The starting design is a nanobody modelled against a carboxypeptidase regulatory-like domain-containing protein from Polynucleobacter.

Target: MKRYIVGLYLALMPLLSMAQLPPLQVSNEIRFIEGGVGLSESNAIEMEAKHWPVLLEFSQTNANKSEWVSNIVLLLKDANGVQLLSRQVDGPLILLDLKPGKYSSEATFGNQKLVNSFYVKNGEHKKININWK

Starting nanobody: DVQLQESGGGSVQAGGSLTLSCTASGLVYRINYMGWYRQAPGKERELIATITRSGSTSYKDSVQGRFIITRDNTGDNTKSTVTLQMNRLKPEDTAVYYCNTWSFYPRKDTWGQGTRVTVSS

Co-folded model of the target and the binder:
């Protein structure tokens, strides 16, 4: 039973992991992919995050449980305050092609704004969770 | 660096099919994405299809379901070849098609010379 079920799932899982990513988009020379609505799309983005400079993940904690949230208004700026990205993110995940340097994000969920700073090192693959409590 | 060699293209009647090919050579281990842009007369260059190092794909809505990007994952580690199968071609698909690669570290784009595709009604 267990060996048969595991064999079947392994044959199907590689086909699902080769599913489409959301479209690659460009804003102010920043390439990005946003999404994560549904299991197939979120798995594809999380696998790609291993190669991308930055993954931003948006979540909310209620009663010590965190869950992904969407409809986040994101404003991303470089170290000089130049606006790189300003949009409502389509899903709880966004991959960002950022060059090495310091960045700030302003993420708004409902009426709650969070401001974060982070640094990208050359060759780094950084996951940043922005969490509303 | 990375060098690109494109092939394919030409003229076809509406409803027909064409296959484009792009071979990257040189420092191909640095490539994160390969894909195609196209530029029709009087329009801006647009990204239409991509394939990642892991084989994941994405498409612009206007070509979704008609164009298929694939990569040859066999053979020589010094080359990477992608193929764009273009089916059910429309006059609106008439453009110069550019192969493109890009990397994150270092951030770099490489472009092919362009391949003309003409679709007659």
């Amino acid at each position: 039973m267990k060996r048969y079920i595991v064999g079947l799932y392994l044959a199907l899982m590689p086909l699902l992991s080769m599913a489409q990513l959301p479209p690659l988009q460009v804003s102010n020379e920043i390439r990005f992919i946003e999404g994560g609505v549904g299991l197939s799309e979120s798995n594809a983005i999380e696998m790609e995050a291993k190669h991308w400079p930055v993954l931003l993940e948006f979540s909310q904690t209620n009663a010590n449980k965190s869950e992904w949230v969407s409809n986040i208004v994101l404003l991303l700026k470089d170290a000089n305050g130049v606006q790189l990205l300003s949009r409502q993110v389509d899903g709880p995940l966004i991959l960002l092609d950022l060059k090495p340097g310091k960045y700030s994000s302003e993420a708004t969920f409902g009426n709650q704004k969070l401001v974060n700073s982070f640094y990208v090192k050359n060759g780094e693959h950084k996951k940043i969770n922005i969490n509303w409590k | 660096d990375v060098q690109l060699q494109e092939s394919g293209g030409g003229s076809v009647q509406a409803g027909g099919s064409l296959t484009l090919s792009c071979t990257a050579s040189g420092l191909v281990y640095r490539i994160n994405y390969m894909g195609w842009y196209r530029q029709a007369p009087g329009k801006e260059r647009e990204l239409i299809a991509t394939i990642t190092r892991s084989g994941s794909t994405s498409y612009k809505d206007s070509v979704q379901g008609r164009f298929i990007i694939t990569r040859d994952n066999t053979g020589d580690n010094t080359k990477s070849t992608v193929t764009l199968q273009m089916n059910r071609l429309k006059p609106e698909d008439t453009a110069v098609y550019y192969c493109n690669t890009w990397s994150f570290y270092p951030r770099k784009d490489t472009w092919g010379q362009g391949t003309r595709v003409t679709v007659s009604s």

Numbering is sequential along each chain, not by an antibody scheme. The binder's CDR1 rests against target Leu24 and Trp52, while CDR2 lies beside the target's Leu21 loop and helical Glu48. CDR3 sets aromatic rings around target Pro53 and forms salt bridges with target Arg31 and Asp97. Framework residues Leu47 and Gln64 reach target Leu24 and Gln20, respectively.

All structures and outcomes here come from computation, not experiment. Each mutant of the binder is compared with the baseline, the best design so far, which changes only where stated.

## Mutant 1

Tyr33 in CDR1 contacts target Leu24 and hydrogen-bonds to target Trp52, while Asp109 in CDR3 pairs with target Arg31. What does Y33I/D109L do to affinity?

Prediction: It lowers it sharply. No reliable pose emerges. An aromatic ring and a salt bridge disappear together, so neither mutation can be blamed alone.

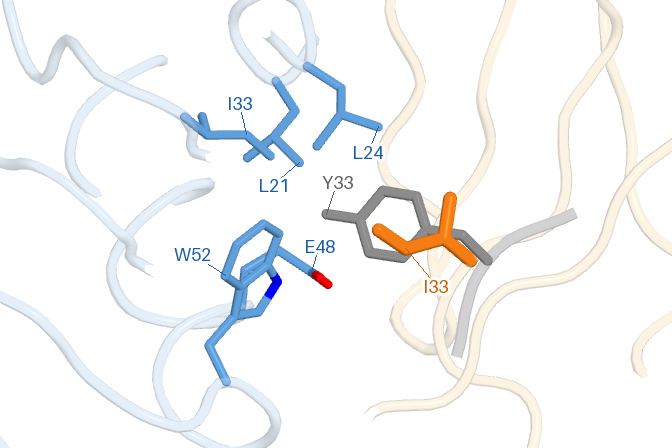
Y33I near target Leu21, Leu24, Glu48 and Trp52, with the old side chain gray, the new one orange and target residues blue. These views use one predicted model apiece and draw its polar contacts as dashes; only those that persist from model to model count as bonds in the text.

## Mutant 2

Arg107 in CDR3 forms a salt bridge with target Asp97, hydrogen-bonds to the target's Glu29 backbone and touches its Lys99. Is R107K beneficial for engagement?

Prediction: No, it is highly detrimental. The binder has no dependable placement. Positive charge alone evidently does not suffice, though the contacts leave the cause unclear.

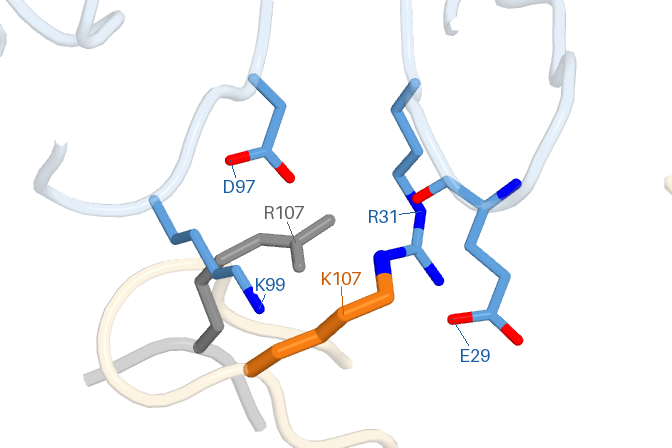
R107K laid onto the baseline pose, with target Glu29, Arg31, Asp97 and Lys99.

## Mutant 3

Asp109 pairs with Arg31 on a target strand. Does D109Y push affinity up or down?

Prediction: Far down. The complex cannot be modelled with confidence. Tyrosine is bulky and neutral, so a small acidic partner probably suits this arginine better.

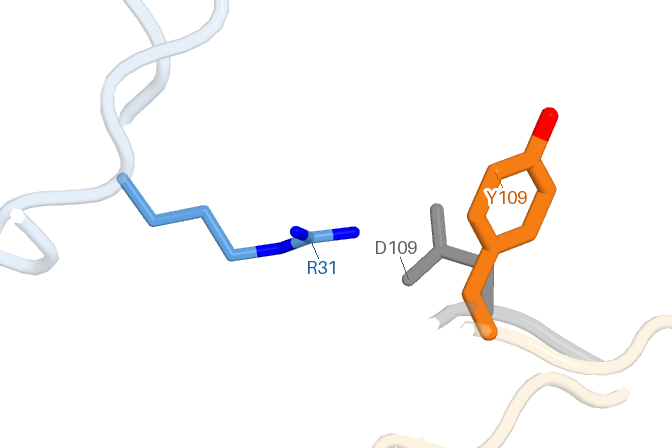
D109Y laid onto the baseline pose, beside target Arg31.

## Mutant 4

In CDR2, Thr52 rests on target Glu48, and Thr57 pairs backbone to backbone with target Leu21. How does T52S/T57V affect the bound state?

Prediction: It is stabilised, and this mutant becomes the baseline. Binder Ser52 and Ser56 now hydrogen-bond to target Glu48, and Val57 extends the backbone pairing to target Ala19, although Tyr33 leaves target Leu24. Serine may fit the carboxylate better, and valine favors an extended backbone, but their contributions cannot be separated.

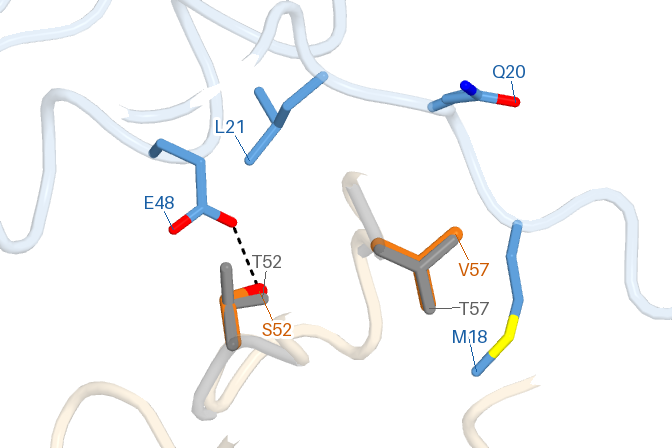
T52S/T57V with target Met18, Gln20, Leu21 and Glu48.

## Mutant 5

Ser58 in CDR2 touches target Leu21, and Phe104 in CDR3 nestles among target His51, Trp52, Pro53 and Asp97. Does S58W/F104M damage the interface?

Prediction: Yes, binding likely suffers badly. No trustworthy arrangement is found. Tryptophan may crowd the target loop, methionine may be a poor substitute for a flat ring, or both.

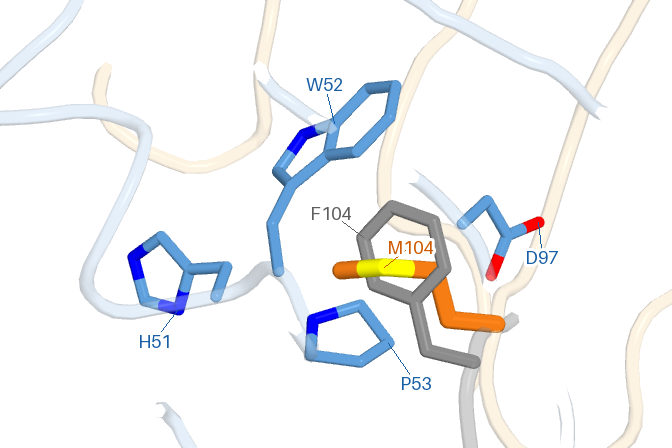
F104M among target His51, Trp52, Pro53 and Asp97.

## Mutant 6

Asn32 in CDR1 only grazes target His51. What happens to binding in the N32D mutant?

Prediction: It likely goes up, and N32D joins the baseline. Aspartate is just as peripheral. Elsewhere, binder Tyr33 regains target Leu24 and Ser58 reaches target Pro23, while Arg107 loses its bond to target Glu29. The benefit may be indirect, since the local contact does not explain it.

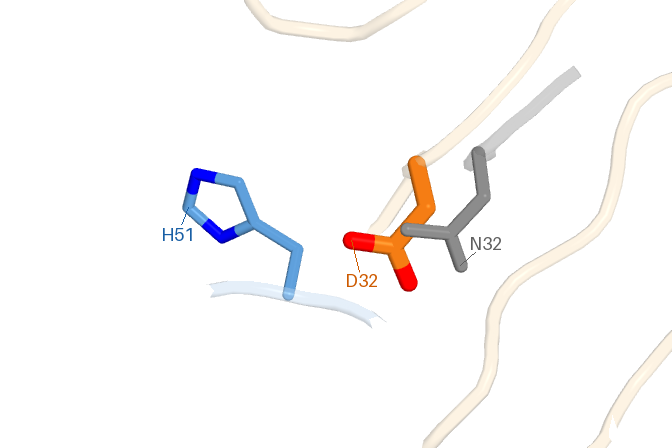
N32D beside target His51.

## Mutant 7

Ser52 hydrogen-bonds to target Glu48. What does S52D do to affinity?

Prediction: It lowers it greatly. The pose shifts, leaving Asp52 just brushing target Leu21. Binder Ser54 and Ser56 also lose their bonds to target Glu48, and Ser56 leaves target Leu21. Repulsion between the two carboxylates probably breaks up the serine network.

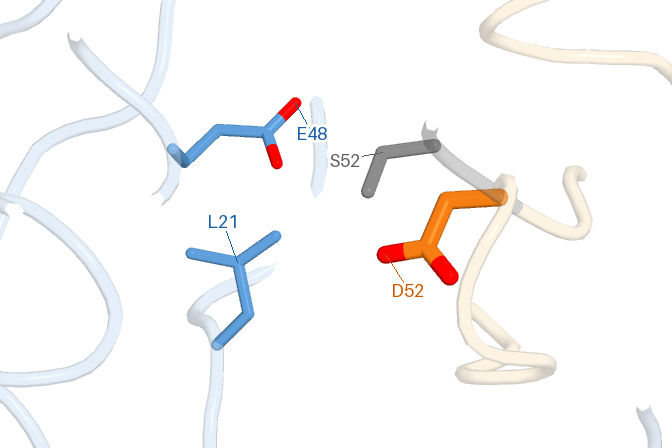
S52D with target Leu21 and Glu48.

## Mutant 8

Arg53 in CDR2 makes marginal contact with target His51. Is R53Y beneficial for engagement?

Prediction: No, it is inconsequential. Tyrosine finds no lasting partner. Binder Arg30 picks up target His51 and Tyr33 trades target Leu24 for Leu21, while Val57 and Ser58 lose some packing. Position 53 seems to contribute little directly.

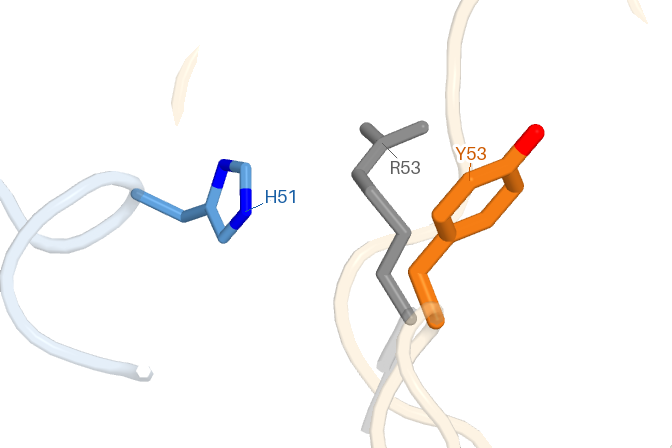
R53Y near target His51.

## Mutant 9

Ser58 lies against target Leu21 and Pro23. Does S58V push affinity up or down?

Prediction: Up, and S58V is carried forward. Valine keeps both partners, and its nonpolar branches probably suit them better than a hydroxyl. Binder Tyr33 moves from target Leu24 to Leu21, Trp102 gains target Trp52, and Tyr105 gains target Pro100.

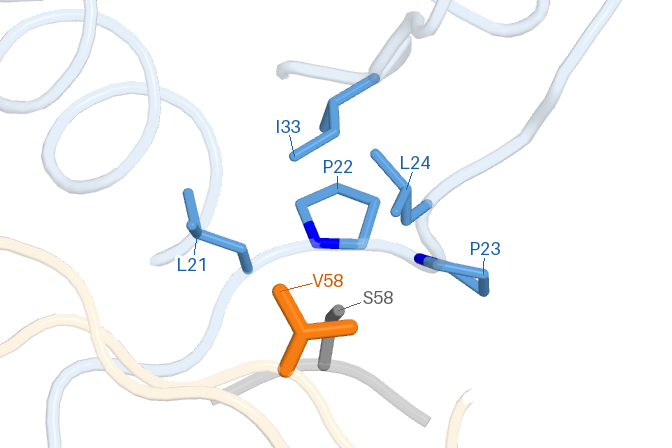
S58V beside the target loop from Leu21 to Leu24.

## Mutant 10

Tyr33 now contacts target Leu21 and Trp52 and hydrogen-bonds to target Glu48 and Trp52. How does Y33F affect the bound state?

Prediction: It is essentially unaltered. Phenylalanine keeps the packing without the hydrogen bonds, while binder Ser54 gains a bond to target His51. The hydroxyl appears dispensable.

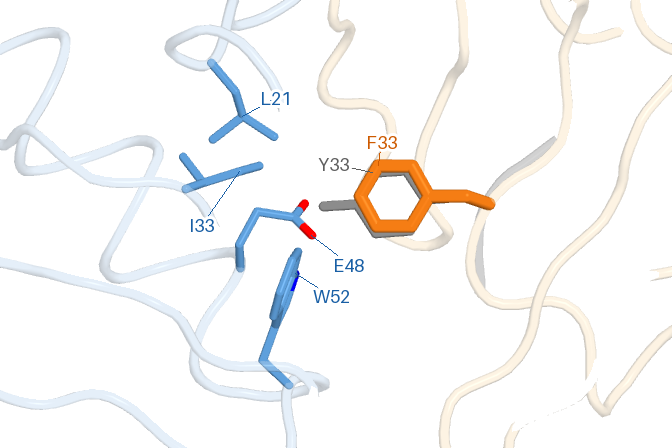
Y33F with target Leu21, Ile33, Glu48 and Trp52.

## Mutant 11

Gly55 in CDR2 skims target Ala19. Does G55K damage the interface?

Prediction: No, binding likely holds. Lysine only brushes target Met18 and Ala19. This edge position probably leaves room for a long side chain without offering it a partner.

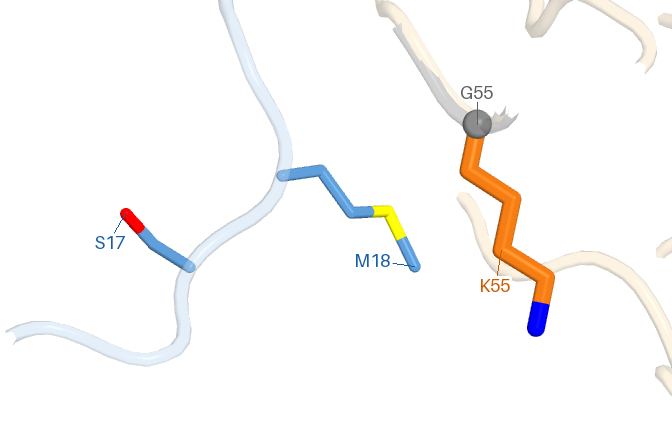
G55K near target Ser17 and Met18.

## Mutant 12

Arg107 bonds with target Asp97 and the Glu29 backbone and touches target Lys99, but also lies near the like charge of target Arg31. What happens to binding with R107P?

Prediction: It likely stays put. Proline retains only target Lys99, and binder Val57 gains target Met18. Less repulsion or a stiffer loop may offset the lost bonds. Lysine, tried on an earlier baseline, offers neither advantage, which might explain the contrast.

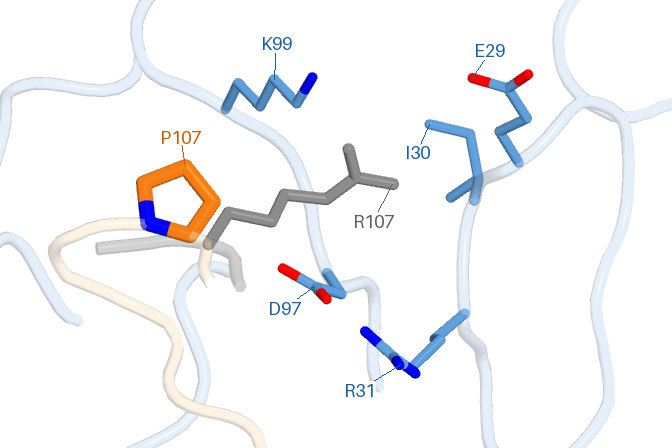
R107P with target Glu29, Arg31, Asp97 and Lys99.

## Mutant 13

Tyr105 in CDR3 lies against target Pro53, Pro100 and the Asn122 to His125 loop, hydrogen-bonding to the target's Glu124 backbone. What does Y105I do to affinity?

Prediction: It lowers it steeply. The binder's position becomes uncertain. Isoleucine presumably cannot cover the same broad surface, and its side chain offers no hydrogen bond.

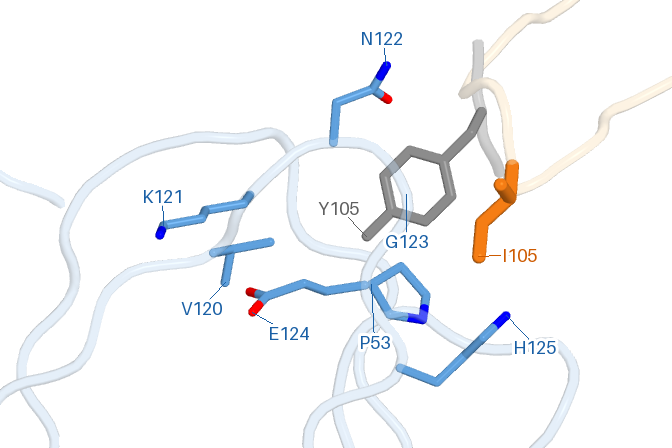
Y105I with target Pro53 and the stretch from Val120 to His125.

## Mutant 14

Phe104 sits among target His51, Trp52, Pro53 and Asp97. Is F104Y beneficial for engagement?

Prediction: No, it is strongly detrimental. No convincing complex forms. Only a hydroxyl is added, suggesting a snug site with no room or partner for it.

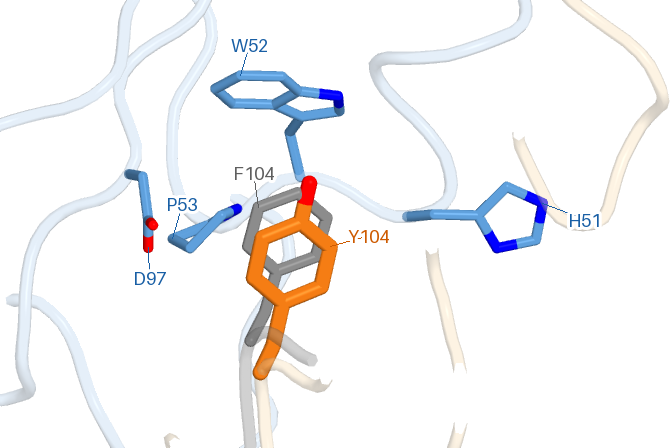
F104Y laid onto the baseline pose, among target His51, Trp52, Pro53 and Asp97.

## Mutant 15

Val58 rests on target Leu21 and Pro23. Does V58L push affinity up or down?

Prediction: Neither direction, it seems. Leucine contacts target Leu24 instead, and binder Val57 reaches target Met18. One hydrophobic fit apparently replaces another.

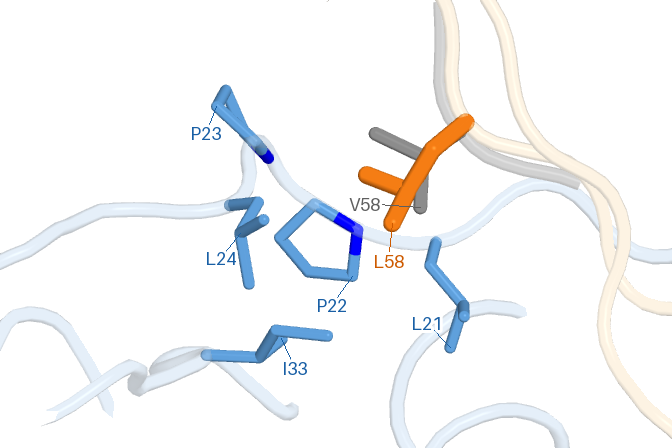
V58L beside the target loop from Leu21 to Leu24.

## Mutant 16

Tyr33 lies against target Leu21 and Trp52, with hydrogen bonds to the latter and to target Glu48. How does Y33A affect the bound state?

Prediction: It is severely destabilised. No credible pose remains. Since phenylalanine is tolerated, the missing ring is the likely cause.

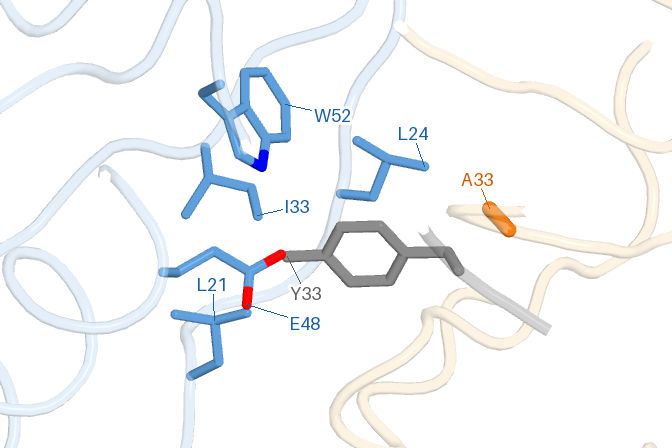
Y33A with target Leu21, Leu24, Glu48 and Trp52.

## Mutant 17

Tyr105 spans target Pro53, Pro100 and the loop around Glu124. Does Y105R damage the interface?

Prediction: Yes, binding likely suffers heavily. The model cannot place the binder reliably. Arginine has reach and hydrogen-bond donors but, like isoleucine, lacks the aromatic ring this surface seems to prefer.

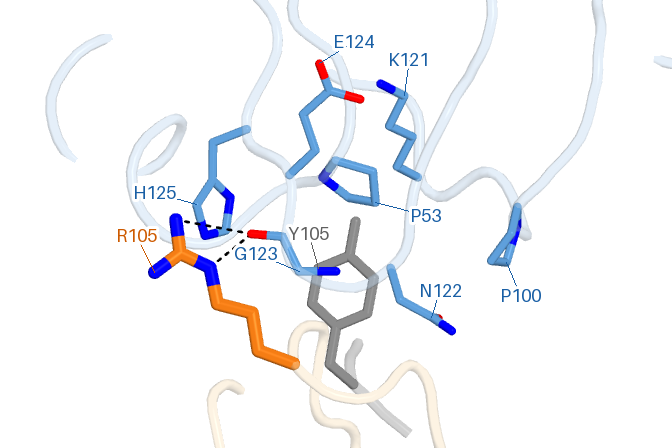
Y105R with target Pro53, Pro100 and the loop from Lys121 to His125.

## Mutant 18

Ser52 donates a hydrogen bond to target Glu48. What happens to binding with S52H?

Prediction: It likely falls a long way. Histidine still bonds to target Glu48 and also touches target Leu21, but the pose shifts. Binder Tyr33 trades target Leu21 for Leu24 and loses its hydrogen bonds. Although Arg53 gains a salt bridge to target Glu48 and Trp102 reaches target Asp97, the larger side chain probably forces a poorer overall fit.

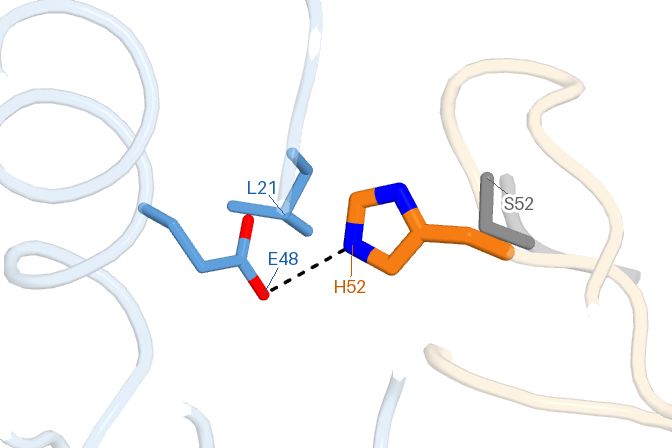
S52H with target Leu21 and Glu48, the baseline binder laid onto the new pose.

## What the target wants

The best design is mutant 9, carrying N32D/T52S/T57V/S58V. Its interface is confidently modelled, and its predicted binding is far better than that of the start.

Final nanobody: DVQLQESGGGSVQAGGSLTLSCTASGLVYRIDYMGWYRQAPGKERELIATISRSGSVVYKDSVQGRFIITRDNTGDNTKSTVTLQMNRLKPEDTAVYYCNTWSFYPRKDTWGQGTRVTVSS

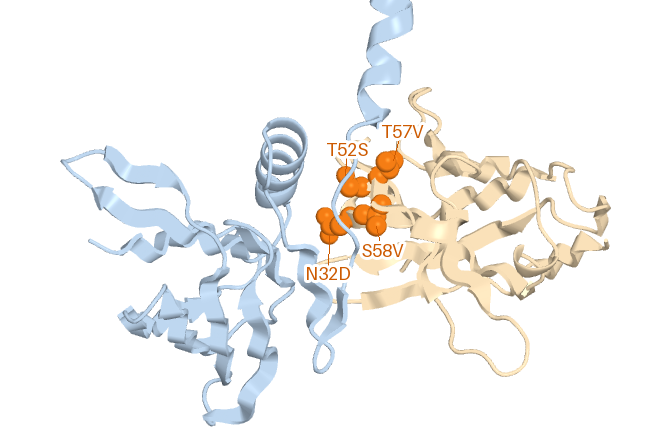
The final complex, with the target pale blue, the binder pale orange and side chains that differ from the start as orange spheres.

The predictions favor an aromatic core in the binder: tyrosine or phenylalanine at 33 against target Leu21 and Trp52, phenylalanine at 104 beside target Pro53, and tyrosine at 105 along the target's Glu124 loop. Trp102 adds packing but is untested. Asp109 is preferred opposite target Arg31, while position 107 accepts arginine or proline.

In CDR2, they favor a small, neutral serine at 52 facing target Glu48, together with Val57 pairing along the target backbone, and valine or leucine at 58 against the target's nonpolar loop. Aspartate is favored at 32 for unclear reasons, and positions 53 and 55 tolerate the changes tried.

They argue against removing the ring at 33 or 105, adding a hydroxyl at 104, placing negative charge or bulk at 52, and using lysine at 107 or tyrosine at 109.